Designing a Minibinder for Inosine-5-monophosphate Dehydrogenase

The target was inosine-5-monophosphate dehydrogenase, an enzyme of guanine nucleotide synthesis, and the sequence used may represent only part of it.

Target sequence: MVITGKIIREMRKEAELSQKRLAELVGVTQAHIAKIENERVNPRLSTVNRIMAVLSRSSIVPCRKVMKRKIISLKPEDSLIDAANLMRSAEISQIPIMDKGLCVGSITDKGLIRQLGGSMRKMRVREMMERPFPIIPADDSVEIAKGLLEHYQAVLVSERGKIAGIITKSDLLALMK

The site was a mostly helical surface, formed by target residues between Ile81 and Ser93 and between Asp109 and Arg121. The binder faced it mainly with its third helix, with some contact from its first.

Starting binder: MPRSERSERALEKALRLYARYLENGNSGDNDDIVEDLERLASGLLRFIRRDGGFPKDEIDIIQFLAWLFRKRRRRRRRQ

In silico complex, binder last:
């Protein structure tokens, strides 16, 4: 890849850094960053290497920074009516099913809709729960969670061997503000 | 017709309308169906509160449906 002033500018914007902040992190003036980005100077290779090192690190956001630590969940023995009530009261569309600290399944509003009218009044969550949500470490990049959320309604996050948080698409959209 | 039987028939009607909505896959024709289901669910909830005729589980199901339709309606307005 050929590194140009335009590429440096785009990488800086993607890392959500101002020219001033990048300059502070690299140890140069803001004016020097501006000249590099506008290709008004030939920077030393060491300066370019420091810029690229900062920009690569600044793009990593760990899951612990975006996860919600309060996990609203159900147990396999809970009723589908309990699930419907919890979805409505908590304003959520997906619920992990937890048993002895482990995620053993999941339930969604779409899954509940498919059970309407039939045995919903008598059914337990274990009888129709779907696959469990995936679990990733809290230090993993949010980008890994984004990839999983293309196929899952939520992603669980572990800390010190325990489930400590949850990430949804809504949580990621809040970061893009 | 007994009050409980009338309430069950109203719930069955709401469920059939919702099943039809799901089969149509949110096409442009579904906008009228969604609005009709919202009105039906809201009307059923008002009827049940006044008459006290439904068991708690049926009320919870109807409240879930009403919440779901309001949630889908809010998403459409933002887009």
């Amino acid at each position: 890849m050929v590194i140009t002033g335009k590429i440096i500018r785009e990488m800086r914007k993607e890392a959500e850094l101002s020219q001033k902040r990048l300059a502070e992190l690299v140890g140069v003036t803001q004016a020097h960053i501006a000249k590099i980005e506008n290709e008004r100077v030939n920077p030393r290779l060491s300066t370019v290497n420091r810029i690229m090192a900062v920009l690569s690190r600044s793009s990593i956001v760990p899951c612990r920074k975006v996860m919600k630590r309060k996990i609203i969940s159900l147990k396999p023995e809970d009723s589908l009516i309990d699930a419907a009530n919890l979805m409505r009261s908590a304003e959520i569309s997906q619920i992990p099913i937890m048993d002895k600290g482990l995620c053993v399944g999941s339930i969604t509003d779409k899954g509940l809709i498919r059970q309407l009218g039939g045995s919903m009044r008598k059914m337990r969550v274990r009888e129709m729960m779907e696959r469990p949500f995936p679990i990733i470490p809290a230090d993993d990049s949010v980008e890994i969670a984004k990839g999983l959320l293309e196929h899952y309604q939520a992603v669980l996050v572990s800390e010190r061997g325990k489930i400590a948080g949850i990430i949804t698409k809504s949580d990621l959209l809040a970061l893009m503000k | 017709m007994p009050r409980s039987e009338r309430s069950e028939r109203a719930l069955e009607k709401a469920l059939r309308l919702y099943a039809r909505y799901l089969e149509n896959g949110n096409s442009g024709d579904n906008d009228d169906i969604v609005e009709d289901l919202e009105r039906l669910a809201s009307g059923l909830l008002r009827f049940i509160r006044r008459d006290g005729g439904f068991p708690k589980d049926e009320i919870d199901i109807i409240q879930f449906l009403a919440w779901l339709f309001r949630k889908r309606r809010r998403r459409r307005r933002r887009q």

All structures and mutational effects here were inferred from computer predictions, and none was measured. Each round was compared with the parent sequence, the best design up to that point. The binder was 79 residues long, so every higher residue number below belongs to the target.

Round 1. Phe64Met replaced a ring in the binder's third helix that lay against the target's Ala84, Met87, Asp109 and Leu112. The mutation was predicted to be harmful and was dropped. No reliable binding arrangement emerged, perhaps because flexible methionine could not stand in for a broad, rigid ring.

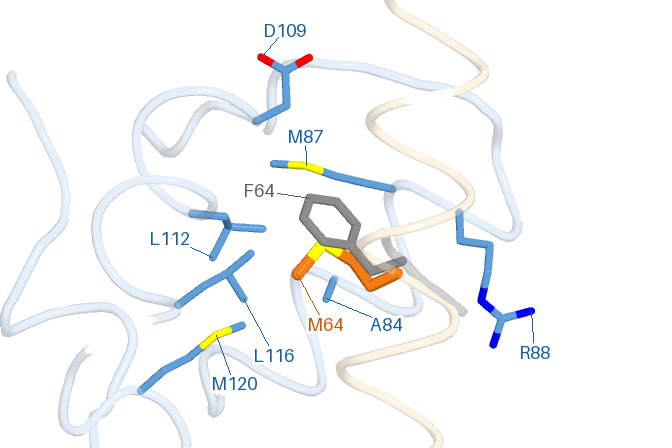
Phe64Met near target Ala84, Met87, Asp109 and Leu112, with the old side chain gray, the new one orange and target residues blue. The close-ups each come from a single predicted structure, whose polar contacts are dashed; only those that persist from model to model count as bonds in the text.

Round 2. Tyr18Ser+Phe64Leu changed the same phenylalanine along with a first-helix tyrosine that touched the target's Ile113. Together they were predicted to be deleterious, and the parent sequence stayed. The binder's placement became uncertain. Both mutations removed aromatic surface, but their effects could not be separated.

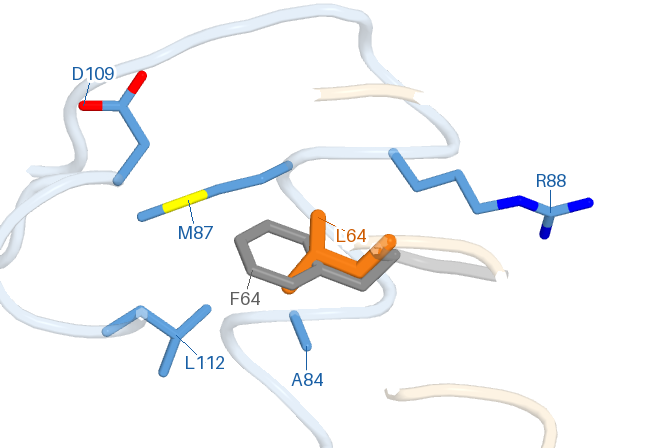
Phe64Leu beside target Ala84, Met87, Arg88, Asp109 and Leu112.

Round 3. Gln63Asn shortened a third-helix side chain that rested on the target's Arg88 and hydrogen-bonded to it. This was predicted to be harmless, though without a gain it was not kept. Asparagine retained the packing but lost the hydrogen bond, suggesting that the bond contributed little.

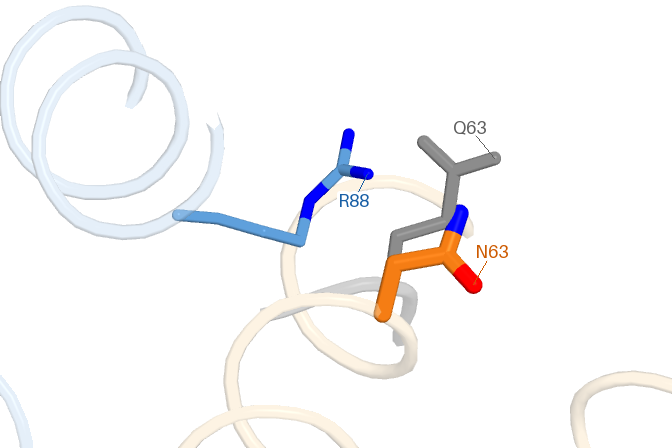
Gln63Asn next to target Arg88.

Round 4. Phe64Trp enlarged the binder's ring amid the target's Ala84, Met87, Asp109 and Leu112. The prediction was neutral, so phenylalanine remained. Tryptophan preserved those contacts and also reached Ile113, while binder Arg74 lost its salt bridge to target Glu91. The patch apparently had room for a larger aromatic group but offered no net reward for it.

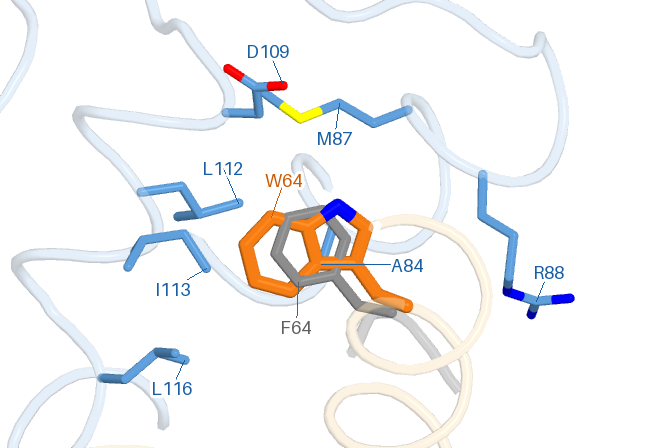
Phe64Trp among target Ala84, Met87, Asp109, Leu112 and Ile113.

Round 5. Leu65Arg put a charge at a third-helix position that had no consistent contact with the target. It was predicted to be harmful and was discarded. The complex could not be modelled with confidence, and no lost contact explained why. Arginine may have fitted poorly near the target's nonpolar Leu116, or disturbed the binder's own packing.

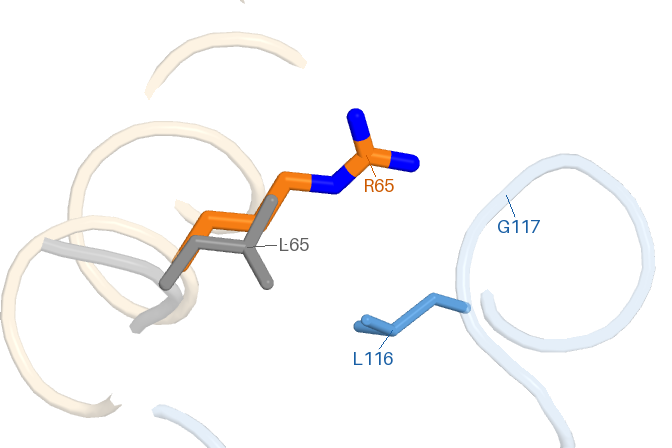
Leu65Arg near target Leu116 and Gly117.

Round 6. Glu58Ala removed a third-helix carboxylate that lay against the target's Arg121 and formed a salt bridge with it. The loss was predicted to be harmless, and the parent sequence was retained. Alanine made no lasting contact, so the bridge seemed dispensable. Exposed ion pairs often add little because water solvates the separate charges well.

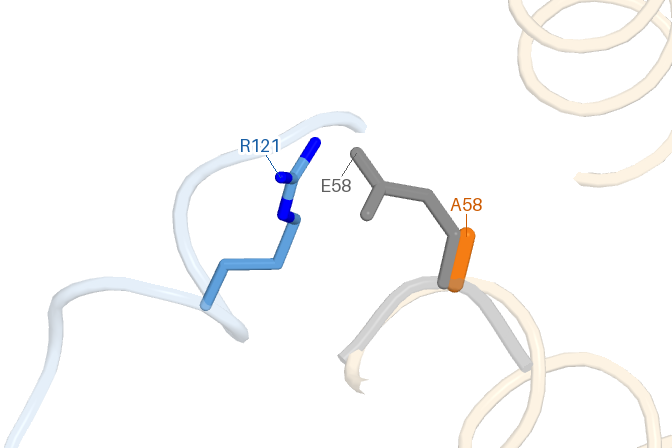
Glu58Ala beside target Arg121.

Round 7. Lys71Tyr replaced a third-helix lysine that hydrogen-bonded to the target's Ser93 and paired with Asp109. Predicted to be neutral, it was not adopted. Tyrosine only grazed Glu91 and Ser93, and the binder shifted. Its Phe64 lost contact with Asp109, but its Arg72 formed a salt bridge there, which may have compensated for the missing lysine.

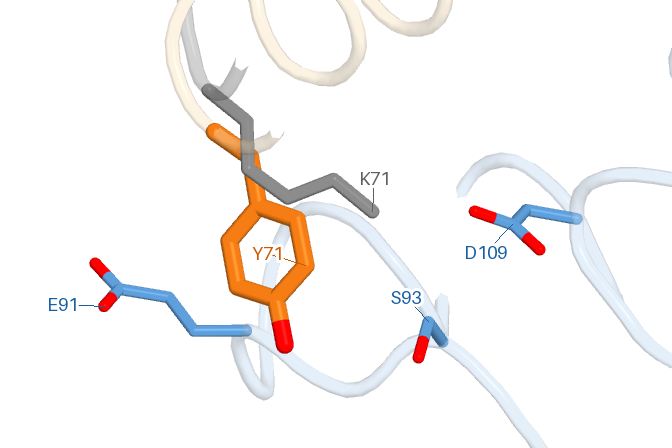
Lys71Tyr with target Glu91, Ser93 and Asp109.

Round 8. Phe64Ile placed a branched aliphatic side chain where the binder's ring met the target's Ala84, Met87, Asp109 and Leu112. This was predicted to be deleterious and was rejected. The model gave no dependable pose. Taken with methionine and tryptophan, the result suggested that this patch needed aromatic size and shape as well as hydrophobicity.

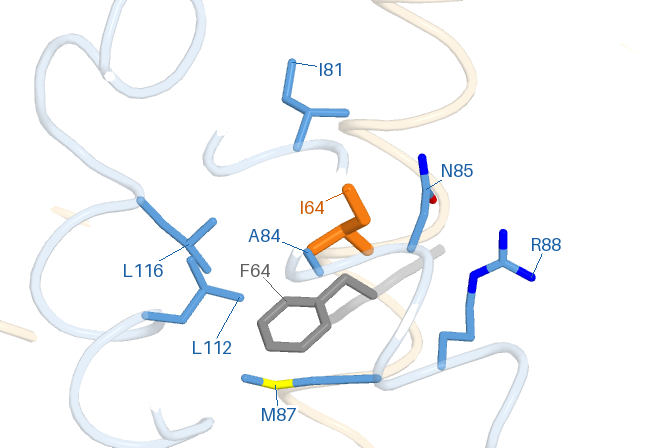
Phe64Ile near target Ala84, Met87, Arg88 and Leu112.

Round 9. Asp57Ser trimmed a residue near the start of the binder's third helix that touched the target's Ile81 and Arg121. The change was predicted to be harmless but was not carried forward. Serine touched only Arg121, so neither the negative charge nor aspartate's contact with Ile81 appeared to be worth much.

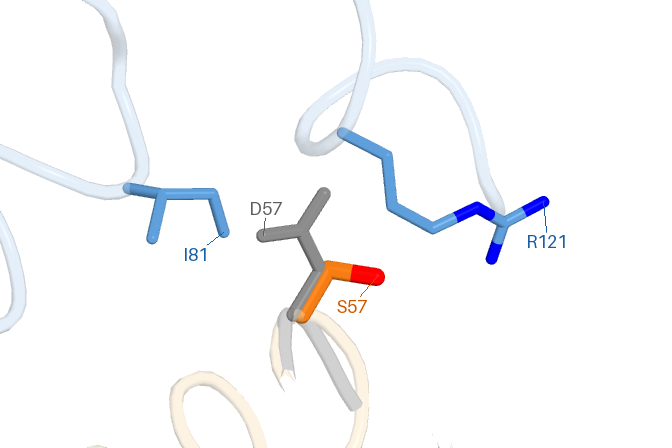
Asp57Ser with target Ile81 and Arg121.

Round 10. Ala19Lys+Asp60Ser changed a first-helix alanine with no regular target contact and a third-helix aspartate that touched the target's Ile81 and hydrogen-bonded to Asn85. The pair was predicted to be beneficial and became the new parent sequence. Ser60 kept the hydrogen bond but no longer touched Ile81, Lys19 found no stable partner, and binder Glu8 gained a salt bridge to Arg121. Removing a charge from beside nonpolar Ile81 may have helped, but neither mutation was tested alone.

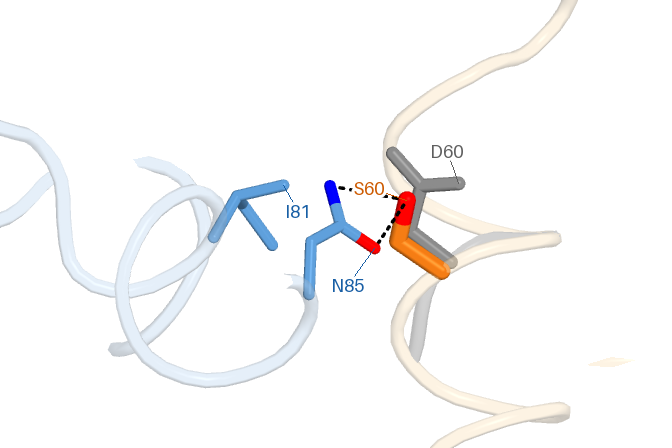
Asp60Ser beside target Ile81 and Asn85.

Round 11. Asp57Arg reversed the charge of the binder residue lying against the target's Ile81 and Arg121. The predicted effect was harmful, and the parent sequence stood. No convincing pose was found. Since uncharged serine had been tolerated, repulsion from Arg121 was a likelier cause than loss of the acid.

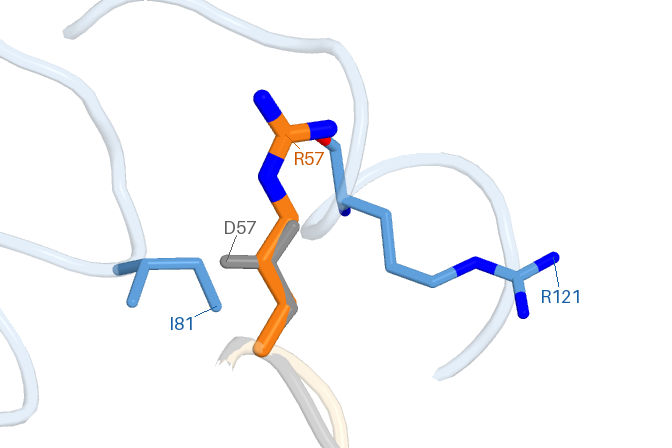
Asp57Arg near target Ile81 and Arg121.

Round 12. Ile61Thr made a third-helix side chain smaller and more polar where it contacted the target's Ile81, Met120 and Arg121. It was predicted to be deleterious and was set aside. Threonine merely brushed Ile81, Leu116 and Met120. Binder Ser60 came into contact with Ile81, while Glu8 lost its bridge to Arg121. This hydrophobic patch probably needed isoleucine's nonpolar bulk.

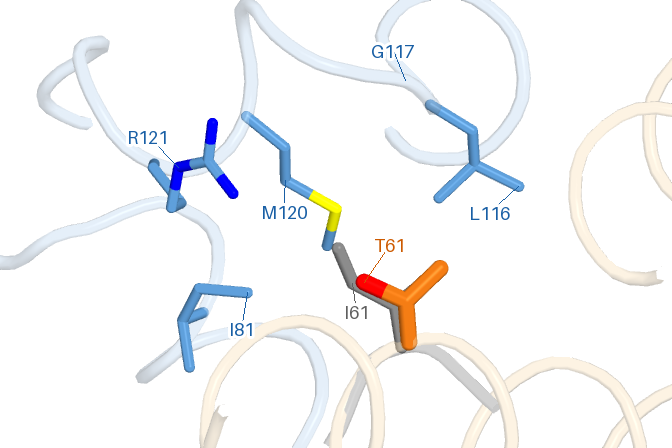
Ile61Thr among target Ile81, Leu116, Met120 and Arg121.

Round 13. Phe64Gln substituted an amide for the binder's ring against the target's Ala84, Met87, Asp109 and Leu112. The mutation was predicted to be very harmful and was not kept. The binder could no longer be placed reliably. Besides lacking the ring, glutamine would probably have had to shed water against a largely nonpolar surface.

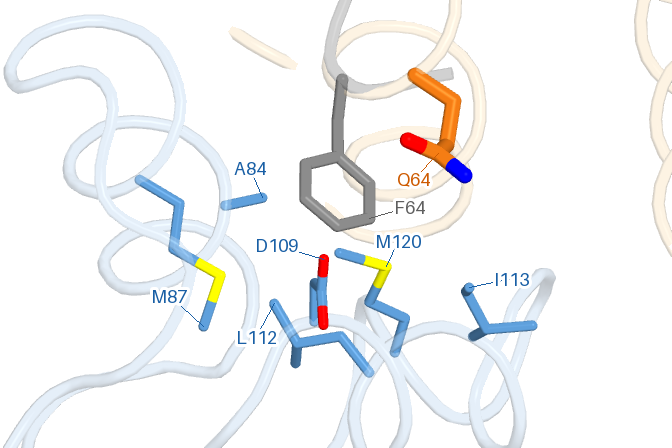
Phe64Gln laid onto the parent's pose, with target Ala84, Met87, Asp109 and Leu112.

Round 14. Phe64Glu introduced an acid at the same binder position, facing the same target residues. A strongly deleterious effect was predicted, and phenylalanine stayed. Again there was no trustworthy pose. Burying a carboxylate near Asp109 would be costly, although the glutamine result suggested that polarity in place of the ring was damaging even without charge.

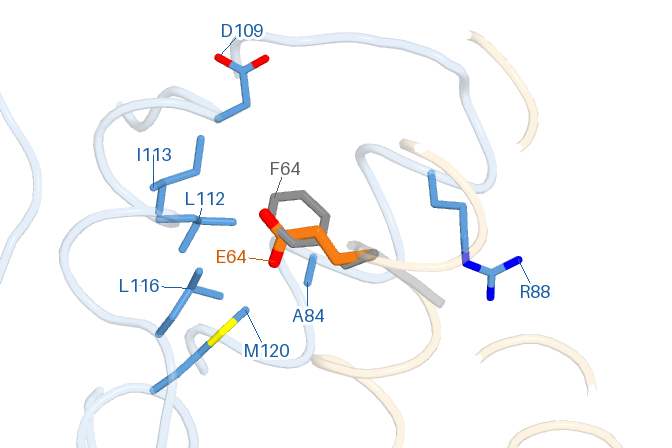
Phe64Glu laid onto the parent's pose, with target Ala84, Asp109, Leu112 and Leu116.

Round 15. Asp57Trp put a large ring system where the binder's aspartate touched the target's Ile81 and Arg121. This was predicted to be highly beneficial, and the variant became the parent sequence. Tryptophan contacted the same residues. Elsewhere, binder Leu22 gained contacts with Ile113 and Arg114, and Arg72 paired with Asp109, while Tyr18 left Ile113 and both Glu8 and Glu58 lost their bridges to Arg121. The indole probably covered Ile81 and lay against Arg121 as aspartate and serine could not, without arginine's repulsion.

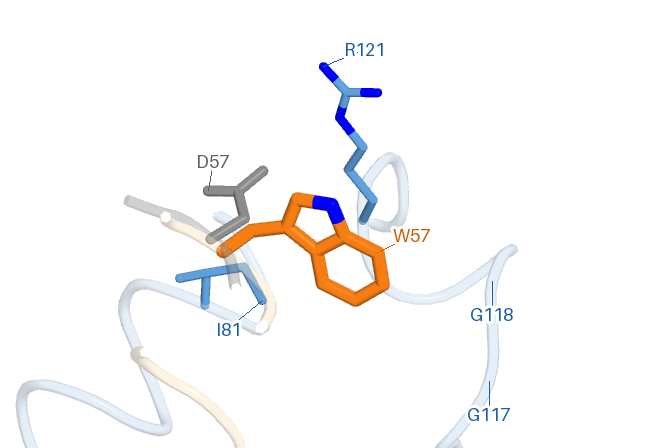
Asp57Trp with target Ile81, Gly117, Gly118 and Arg121.

Round 16. Pro55Asp changed a proline in the loop before the binder's third helix, which had no persistent target contact. It was predicted to be harmful and was dropped. Yet Asp55 and Glu58 both formed salt bridges with the target's Arg121, and Trp57 reached Met120. These added contacts did not explain the outcome, though proline's rigidity may have helped to shape the loop.

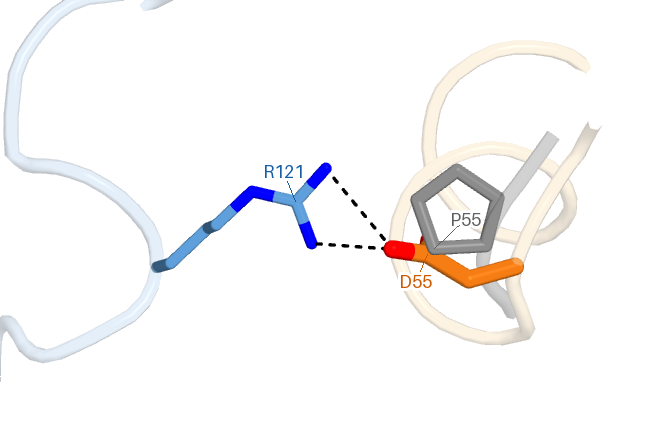
Pro55Asp next to target Arg121.

Round 17. Leu22Val shortened a first-helix side chain resting on the target's Lys110, Ile113 and Arg114. The mutation was predicted to be helpful and was kept. Valine held the same partners. Binder Leu65 gained contact with Ile113 as Leu68 lost it, and Tyr18 no longer touched Leu116. The smaller side chain may have let the helices settle better, although the contacts alone gave no clear reason.

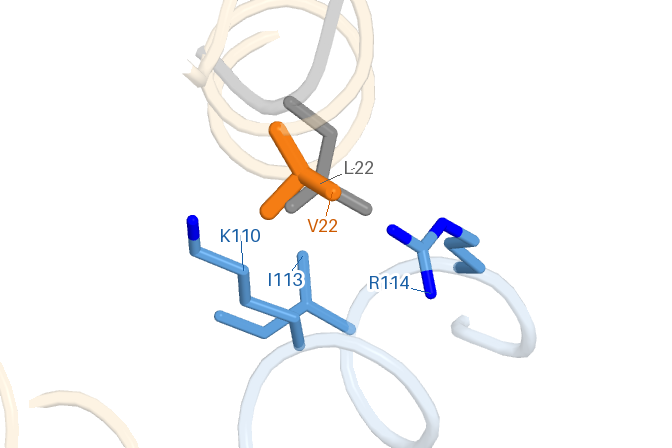
Leu22Val against target Lys110, Ile113 and Arg114.

The best design overall carried Ala19Lys+Leu22Val+Asp57Trp+Asp60Ser. It was predicted to be far better than the starting binder, with a confidently modelled interface.

Final binder: MPRSERSERALEKALRLYKRYVENGNSGDNDDIVEDLERLASGLLRFIRRDGGFPKWEISIIQFLAWLFRKRRRRRRRQ

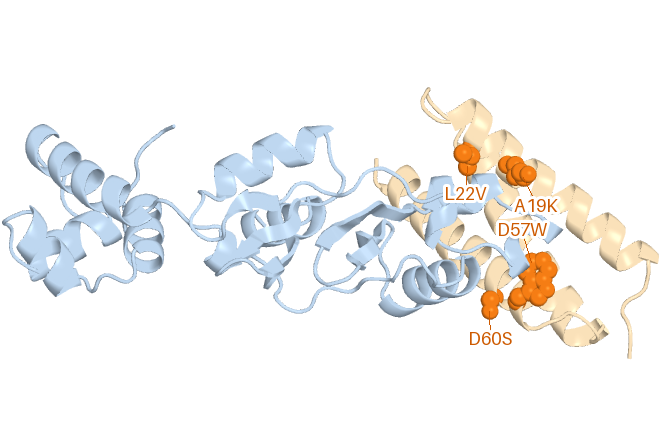
The final complex, with the target pale blue, the binder pale orange and the side chains that differ from the start as orange spheres.

The predictions favored an interface carried by large nonpolar side chains on the binder's third helix. Position 64 needed an aromatic ring against the target's Ala84, Met87 and Leu112, with phenylalanine and tryptophan about equal. Position 57 did best with tryptophan against Ile81 and Arg121, and position 61 preferred isoleucine to threonine beside Ile81 and Met120. Leu65 lay on the target's Ile113 and Leu116 in the final model, and on the first helix valine was favored over leucine at position 22.

Polar contacts appeared more negotiable, since those of binder Glu58, Gln63 and Lys71 could each be given up at little predicted cost. Ser60, which bonded to the target's Asn85, and Lys19, which reached the backbone of Leu116 in the final model, were supported only as a pair. The changes to avoid, according to the predictions, were aliphatic or polar residues at binder position 64, arginine at 57 or 65, threonine at 61, and aspartate in place of Pro55, despite the salt bridges it brought.